Q: The target is the ApaG domain from a Verrucomicrobiales bacterium, and the binder is a nanobody.
Target sequence: MPSLEAPADKPHPFVYFVTIKNNSDKTVKICGRKWVITGSNREKTIVEGDGVVGQFPKISVGDNFSYNSYHVVDSDCVVEGSFFGETDTGIPIFTRIPRFELNVPKWA
Starting nanobody: EVQLVESGGGLVQAGGSLRLSCVASGITYGIPGMAWYRQPPGNERDWVATIQVFNTDYADSVKGRFTVSRDNAKNTLYLQMNSLEPEDTATYYCWDDYRQIWGQGTLVTVSS

In silico complex, binder last:
Amino acid sequence: MPSLEAPADKPHPFVYFVTIKNNSDKTVKICGRKWVITGSNREKTIVEGDGVVGQFPKISVGDNFSYNSYHVVDSDCVVEGSFFGETDTGIPIFTRIPRFELNVPKWA
Amino acid sequence: EVQLVESGGGLVQAGGSLRLSCVASGITYGIPGMAWYRQPPGNERDWVATIQVFNTDYADSVKGRFTVSRDNAKNTLYLQMNSLEPEDTATYYCWDDYRQIWGQGTLVTVSS
Repeated sequence: MPSLEAPADKPHPFVYFVTIKNNSDKTVKICGRKWVITGSNREKTIVEGDGVVGQFPKISVGDNFSYNSYHVVDSDCVVEGSFFGETDTGIPIFTRIPRFELNVPKWA
Repeated sequence: EVQLVESGGGLVQAGGSLRLSCVASGITYGIPGMAWYRQPPGNERDWVATIQVFNTDYADSVKGRFTVSRDNAKNTLYLQMNSLEPEDTATYYCWDDYRQIWGQGTLVTVSS
């Protein structure tokens, strides 16, 4: 039996969960992130900044850092993301997250 | 535009407590993804605590003494600071991670 949830009259926050796992041979520090949100009308919104959830995690070899946050969207969209940082020896790192979709709940 | 306004700072004796508030304007979904920082005199701004959608995290130096919380109906972030020590003396700032904005800060002075 399908269940319908009525959206609010306001933009929709979608909660996402990320785990960043260090599979390299060096400690890495996460310095920031960039999210590109593409709406159904092909307009792009960029959400970027320093740190993740107000932190600059240092992730030891074999460890991970997990966090949750949100994106606020008006309509169905596609999200692409990346993290940037550096190793403990100062070598820059960059990683991408596979794109994913956010679909605004509909109601009749 | 969104603004963050901290309050509740002041002078307190070591061992005392204070509760800081950060009121956010223009937020309609509550206050997910916010943090507290502090800047001791003559030093860089240090991370203190983060409140996420489902969990909180704290710097080691404040674990067990500080508690971050929020009241979404009032768009207000709180920092309850207990067992204060002179090294907690700093200007405390709230941070909205999504909007990448800072508040103006509130001064906490802990006397020995």
Which part of the target does the nanobody cover?

A: It covers a surface built from strands and loops. The strand residues include Val15, Phe17, Arg33, Val47 and the run from Tyr67 to Val72; the loops supply Pro11 and the stretch from Val52 to Phe56. The site is therefore mixed: greasy patches, exposed backbone, the polar Asn68 and a positive charge on Arg33. All three of the nanobody's CDR loops touch it. Residues are numbered sequentially along each chain, not by an antibody scheme. The structures and the binding outcomes alike are computational estimates drawn from predicted interfaces; nothing here has been measured.

Q: Start with Y29L + D97Q, one mutation in CDR1 and one in CDR3. How does that design compare with the starting nanobody?

A: Predicted binding is weaker, so the starting nanobody remains the current lead. In it, binder Tyr29 rests against the target's Pro11, Pro13 and Val72. Binder Asp97 forms a salt bridge with target Arg33, and its side chain also hydrogen-bonds to the backbone of target Val53 and Gly54. The model gives no reliable placement for either new residue. Gln97 is polar but uncharged, so a lost salt bridge is a likely factor, though the two mutations can't be separated.

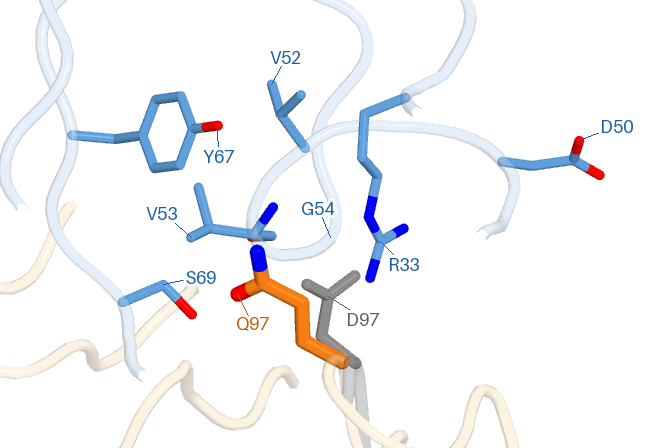
D97Q laid onto the earlier design's pose, with the old side chain in gray, the new one in orange and target residues including Arg33, Val53 and Gly54 in blue. These views use one predicted model apiece and draw its polar contacts as dashes; only those that persist from model to model count as bonds in the text.

Q: What about T50V, in CDR2?

A: This design is predicted to bind worse, and the lead is unchanged. The side chain of binder Thr50 hydrogen-bonds to the backbone of target Val53 and also touches that residue. Valine is close to threonine in size but has no hydroxyl, so it can't make that bond. That is the probable cause, although the position of Val50 is itself uncertain in the model.

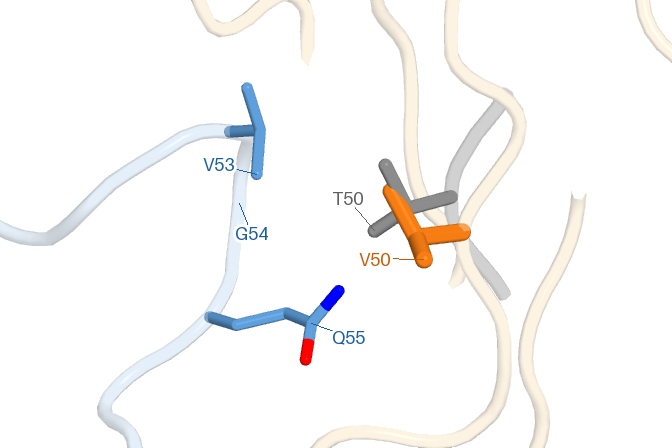
T50V beside target residues Val53, Gly54 and Gln55.

Q: And N55S, also in CDR2?

A: Predicted affinity decreases, and Asn55 stays. Its side chain hydrogen-bonds to target Asn68. Serine is still polar but shorter, so it may not reach as well; the model doesn't place it dependably enough to check.

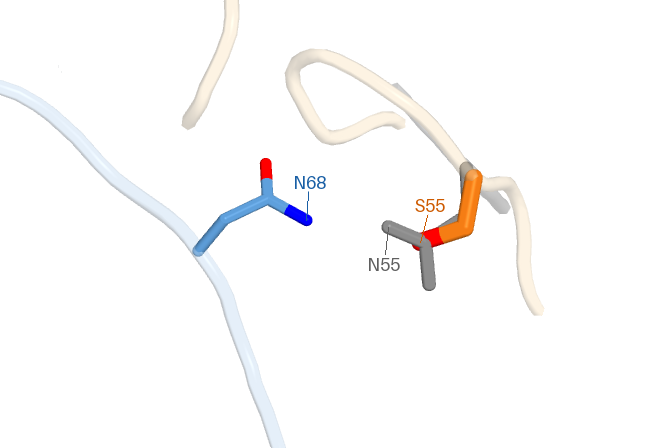
N55S beside target residue Asn68.

Q: G33V puts a side chain on a CDR1 position that has none. What happens?

A: The modelled interface improves, and G33V is carried forward in a new lead. Gly33 has no steady contact with the target, whereas Val33 sits against target Val53, Ser69 and Tyr70. The gain probably comes from the added nonpolar surface. It outweighs one loss nearby, a hydrogen bond between the side chains of binder Gln52 and target Asn68.

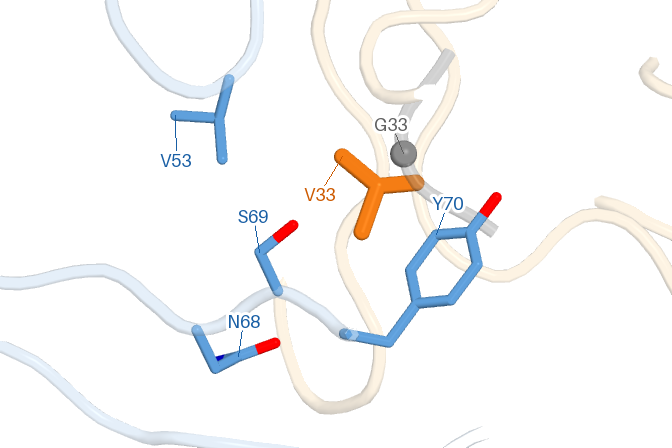
G33V beside target residues Val53, Asn68, Ser69 and Tyr70.

Q: On that lead, try Y29V + Y98W, in CDR1 and CDR3.

A: Predicted binding is much weaker, so both tyrosines are kept. In the lead, Tyr29 touches target Pro11 and Val72, while Tyr98 lies against target Val47, Tyr70, His71 and Val72. Neither replacement is placed with confidence. Valine offers far less surface than tyrosine, and tryptophan is bulkier, but the design doesn't show which change does the damage.

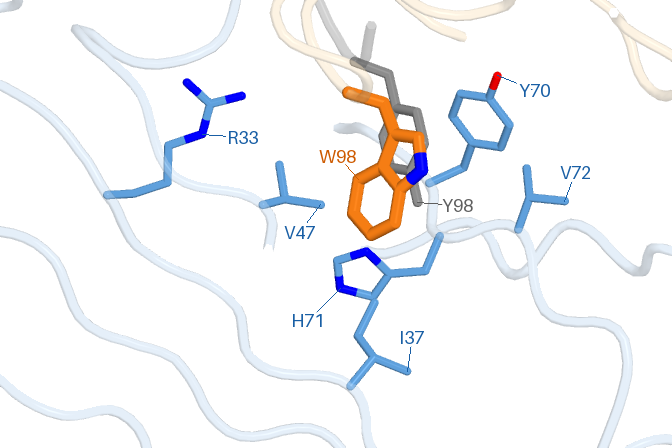
Y98W beside target residues including Val47, Tyr70, His71 and Val72.

Q: Now D97T on its own, in CDR3?

A: It is predicted to destabilize the complex severely, and the lead stands. Asp97 brings the salt bridge to target Arg33 along with its hydrogen bonds to the loop at target Val53 and Gly54. Threonine can hydrogen-bond but carries no charge, so it can't replace the salt bridge. Its own contacts are too uncertain to describe.

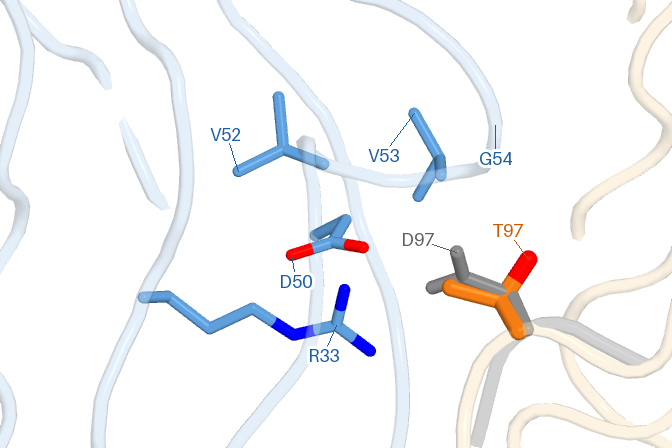
D97T laid onto the earlier design's pose, beside target residues including Arg33, Val53 and Gly54.

Q: P32L + V53I changes CDR1 and CDR2 together. How does it fare?

A: It is predicted to bind better, and both mutations join the lead. Binder Pro32 touches only target Tyr70; Leu32 reaches target Pro13 as well. Binder Ile53 keeps the contact with target Val15 and the backbone hydrogen bond to target Asn68 that Val53 made, and adds target Ser69 and Tyr70. More nonpolar surface is a reasonable explanation, but the pair doesn't reveal how the benefit is shared.

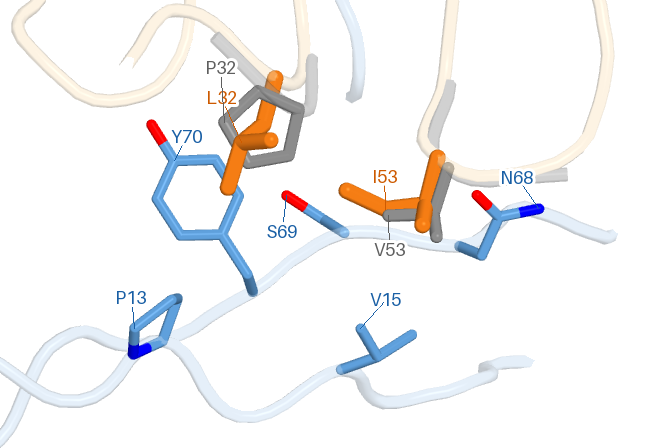
P32L and V53I beside target residues Pro13, Val15, Asn68, Ser69 and Tyr70.

Q: Next is W95L, in CDR3.

A: Predicted affinity increases, and Leu95 is carried forward. The direct contacts don't explain why: tryptophan and leucine alike only graze target Gly54. Changes appear elsewhere, with binder Phe54 now resting on target Asn68 and binder Asp57 hydrogen-bonding to target Gln55. The benefit may be indirect, but that is a guess.

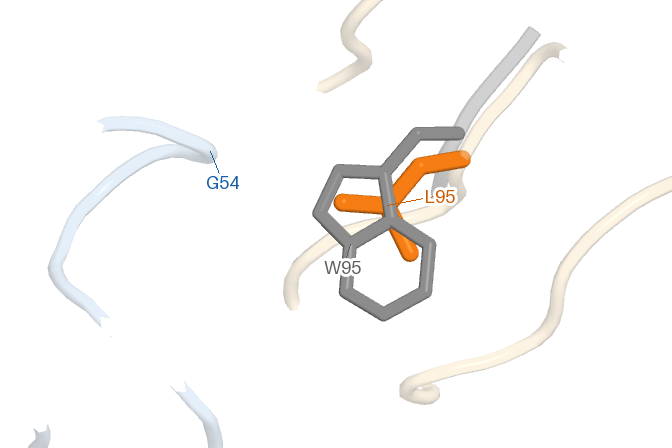
W95L beside target residue Gly54.

Q: Does D97N, a very small change in CDR3, make a difference?

A: A large one: predicted binding is far weaker, and Asp97 remains. Asn97 is nearly the same size and keeps much of the geometry, including its backbone hydrogen bond to target Arg33 and a side-chain bond to the backbone of target Gly54. What disappears is the salt bridge to Arg33 and the bond to the backbone of target Val53. Because asparagine is neutral, the missing negative charge is the likeliest reason. The hydrogen bond from binder Asp57 to target Gln55 also goes.

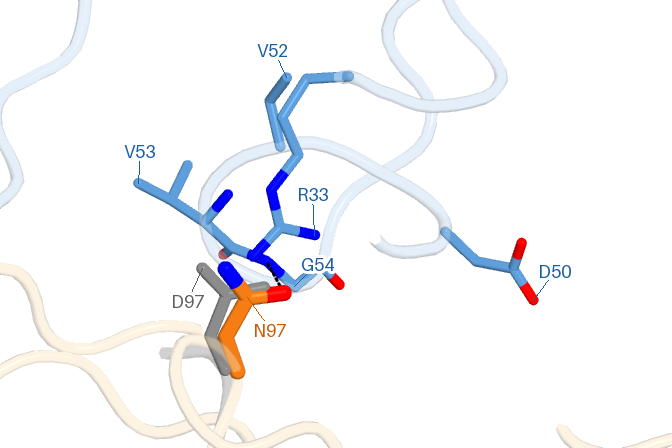
D97N beside target residues including Arg33, Val53 and Gly54.

Q: What does L95M do to the leucine now in CDR3?

A: The modelled interface deteriorates, so Leu95 stays. Methionine, like leucine, makes only a slight contact with target Gly54. The one listed difference is the loss of the hydrogen bond between binder Asp57 and target Gln55, which is thin evidence for a cause.

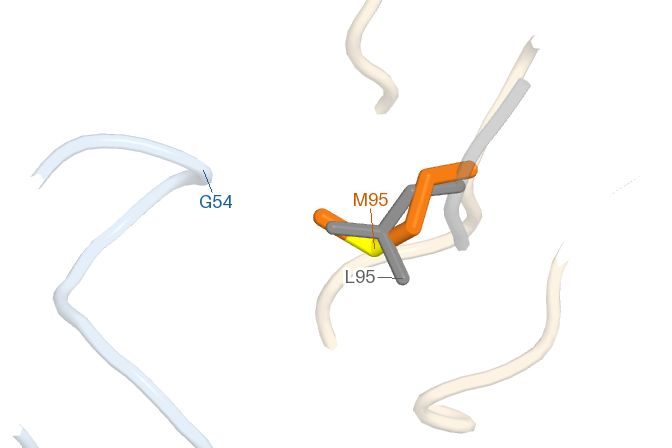
L95M beside target residue Gly54.

Q: Y29E + Y98E places two acidic residues where tyrosines stand. The result?

A: Predicted binding is weaker, and the lead holds. Glu29 keeps target Val72 but loses Pro11. Glu98 gains a hydrogen bond to target His71, yet gives up target Val47 and Val72, including a side-chain bond to the backbone of Val72. Charged side chains probably suit these largely nonpolar contacts less well, though the two effects remain tangled.

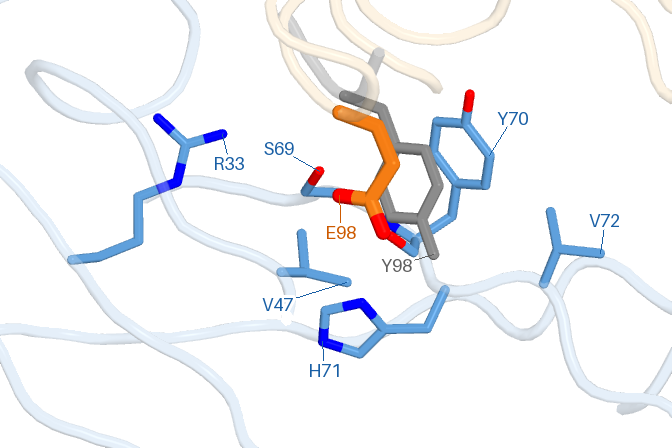
Y98E beside target residues including Val47, Tyr70, His71 and Val72.

Q: I53V returns CDR2 position 53 to its original residue. Does that matter?

A: Hardly: predicted binding is about the same, and the lead keeps Ile53. Val53 still touches target Val15 and Ser69 and keeps the backbone hydrogen bond to target Asn68, losing only its packing against Asn68. Nearby, binder Phe54 picks up target Val15. The two nonpolar side chains look interchangeable here, so Ile53 may have contributed little to the earlier gain it shared with Leu32.

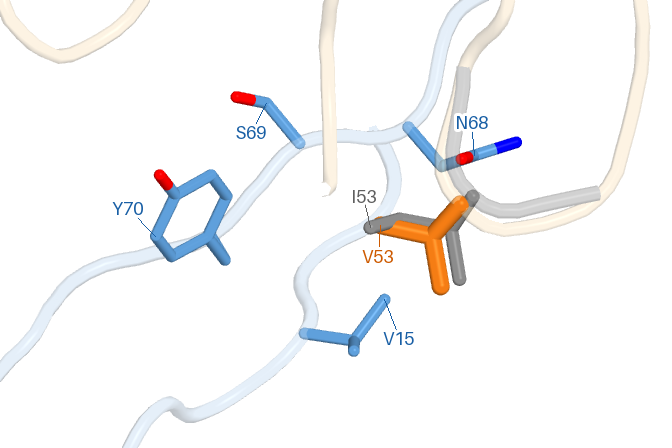
I53V beside target residues Val15, Asn68, Ser69 and Tyr70.

Q: And Y29D + Y98L, again pairing CDR1 with CDR3?

A: Predicted affinity is essentially level with the lead, which is retained. The contacts would suggest otherwise. Asp29 loses target Pro11, Leu98 keeps only target Tyr70, and binder Gln52 loses its side-chain hydrogen bond to target Asn68. Nothing listed accounts for the even result, and one mutation could be masking the other.

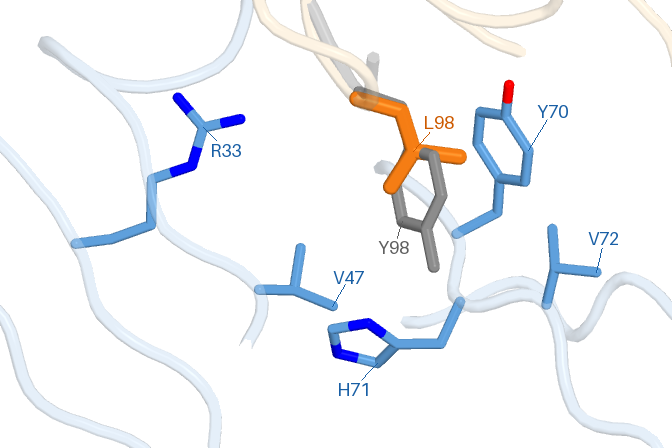
Y98L beside target residues including Val47, Tyr70, His71 and Val72.

Q: D96P alters the residue just before Asp97. What then?

A: It is predicted to bind far worse, so Asp96 stays. Asp96 has only a marginal contact with target Tyr70, too little to explain such a large drop. The model can't position Pro96 reliably. Proline is rigid, so a disturbed CDR3 loop is possible, but the contacts don't show it.

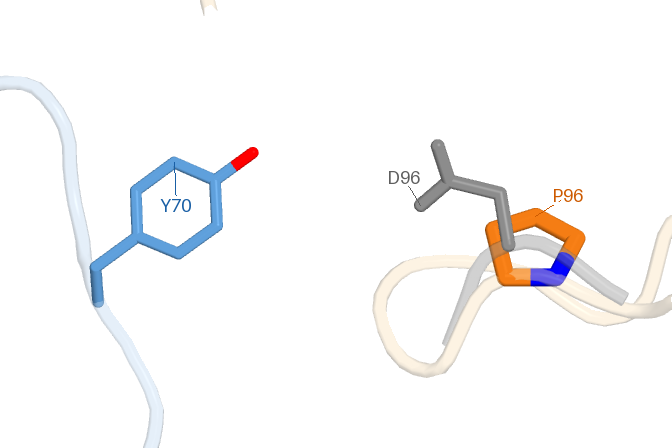
D96P beside target residue Tyr70.

Q: Consider Y29F + D57E, in CDR1 and CDR2.

A: There is no clear change in predicted binding, and the lead is kept. Phe29 swaps target Pro11 for target Tyr70 while holding on to Val72; it remains aromatic, which may be enough. Glu57 keeps the negative charge but loses the hydrogen bond to target Gln55, leaving a glancing contact. That bond therefore seems dispensable, unless Phe29 is compensating.

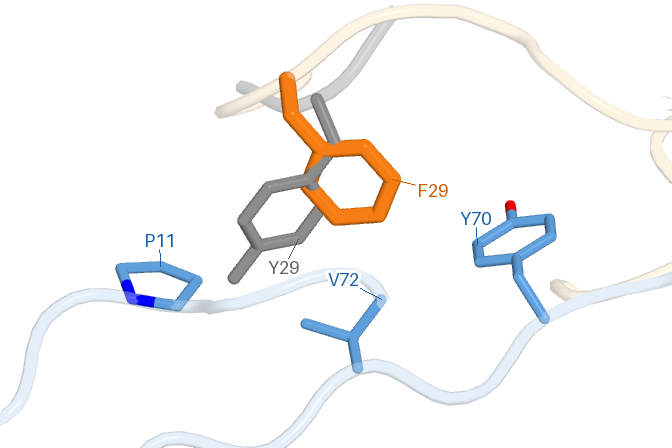
Y29F beside target residues Pro11, Tyr70 and Val72.

Q: D97M + Y98I replaces two neighbouring CDR3 residues with nonpolar ones. How does it do?

A: Predicted binding is much weaker, and both original residues remain. Neither new side chain has a trustworthy placement. Methionine has no charge to pair with target Arg33, which fits the heavy losses seen with the other single replacements of Asp97. What Ile98 adds to the outcome can't be told from this pair.

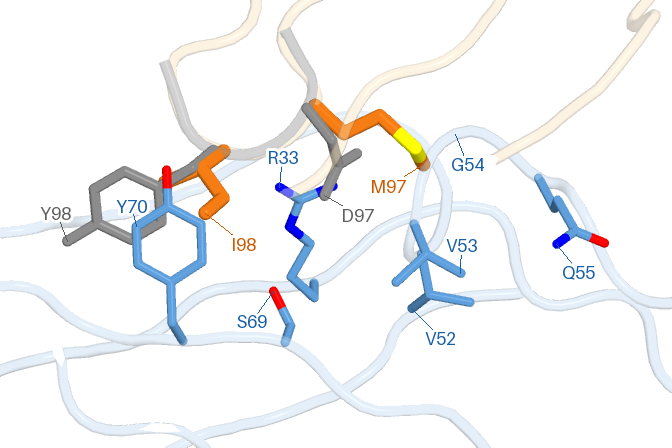
D97M and Y98I laid onto the earlier design's pose, beside target residues including Arg33, Val53, Gly54 and Tyr70.

Q: What if CDR3 position 96 takes valine instead, as D96V?

A: The complex is again predicted to be strongly destabilized, and the lead doesn't move. Valine lacks proline's ring, so proline's rigidity can't be the whole story. Both replacements remove a negative charge, but the faint contact with target Tyr70 doesn't show why that should matter.

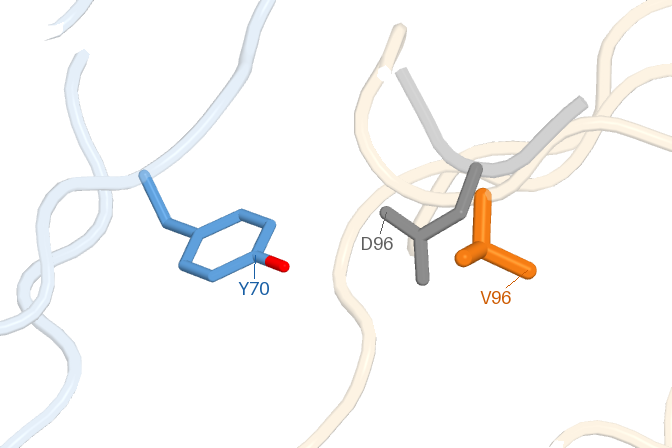
D96V laid onto the earlier design's pose, beside target residue Tyr70.

Q: F54Y adds a hydroxyl to an aromatic ring in CDR2. Any effect?

A: None to speak of: predicted affinity is about equal, and Phe54 is retained. Tyr54 keeps target Phe17, Asn68 and the backbone hydrogen bond to Asn68, and also touches target Val15. The preserved aromatic ring probably explains the tie; the added hydroxyl makes no listed hydrogen bond.

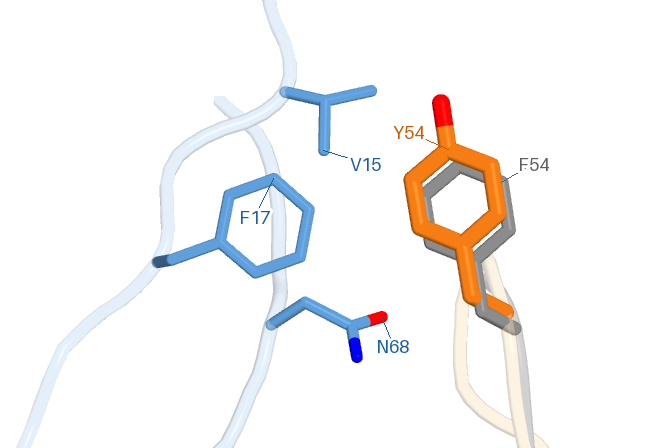
F54Y beside target residues Val15, Phe17 and Asn68.

Q: Finally, V33A trims the CDR1 valine introduced earlier.

A: Predicted binding falls sharply, so Val33 stays. Alanine only brushes target Ser69 and Tyr70 and loses target Val53, which points to too little side chain to fill the space. Binder Phe54 gains target Val15, but binder Asp57 loses its hydrogen bond to target Gln55.

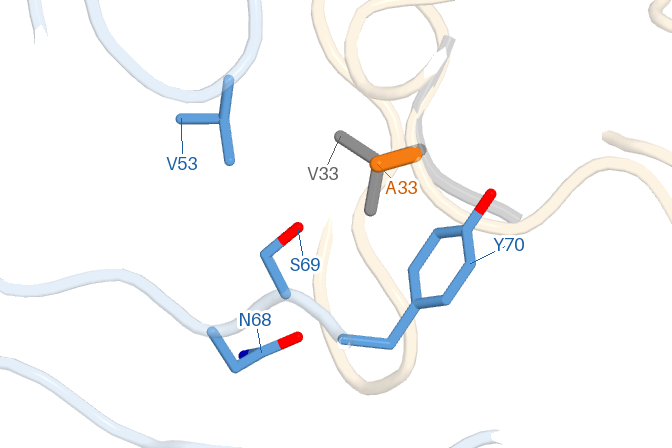
V33A beside target residues Val53, Asn68, Ser69 and Tyr70.

Q: Which design is best overall?

A: The lead carrying G33V + P32L + V53I + W95L. It is predicted to bind far better than the starting nanobody, with moderate confidence in its modelled interface.
Final nanobody: EVQLVESGGGLVQAGGSLRLSCVASGITYGILVMAWYRQPPGNERDWVATIQIFNTDYADSVKGRFTVSRDNAKNTLYLQMNSLEPEDTATYYCLDDYRQIWGQGTLVTVSS

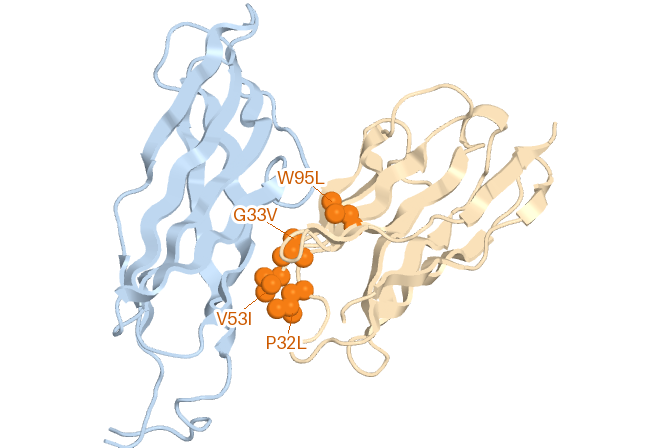
The whole final complex, with the target in pale blue, the binder in pale orange and the side chains that differ from the start as orange spheres.

Q: So what does this target want from a binder?

A: The predictions most clearly favor a negative charge at binder position 97, facing target Arg33. Every replacement tried there is neutral and scores worse, including the near-identical asparagine on its own. Position 33 favors valine, which fills space against target Val53, Ser69 and Tyr70; glycine and alanine both do worse.

In CDR2, keep Thr50 for its hydrogen bond to the backbone of target Val53, and Asn55 for its bond to target Asn68. Position 53 accepts valine or isoleucine, and position 54 accepts phenylalanine or tyrosine. Leu32 arrives in a favorable pair, but its own share is unproven.

Keep Asp96, and prefer leucine to tryptophan or methionine at position 95, while admitting that the contacts explain neither preference. Positions 29 and 98 are less settled, since they never change alone. Their tyrosines are never beaten, yet some pairs of substitutions merely tie. Above all, avoid neutralizing Asp97, shrinking Val33 or trading Thr50's hydroxyl for a purely nonpolar group.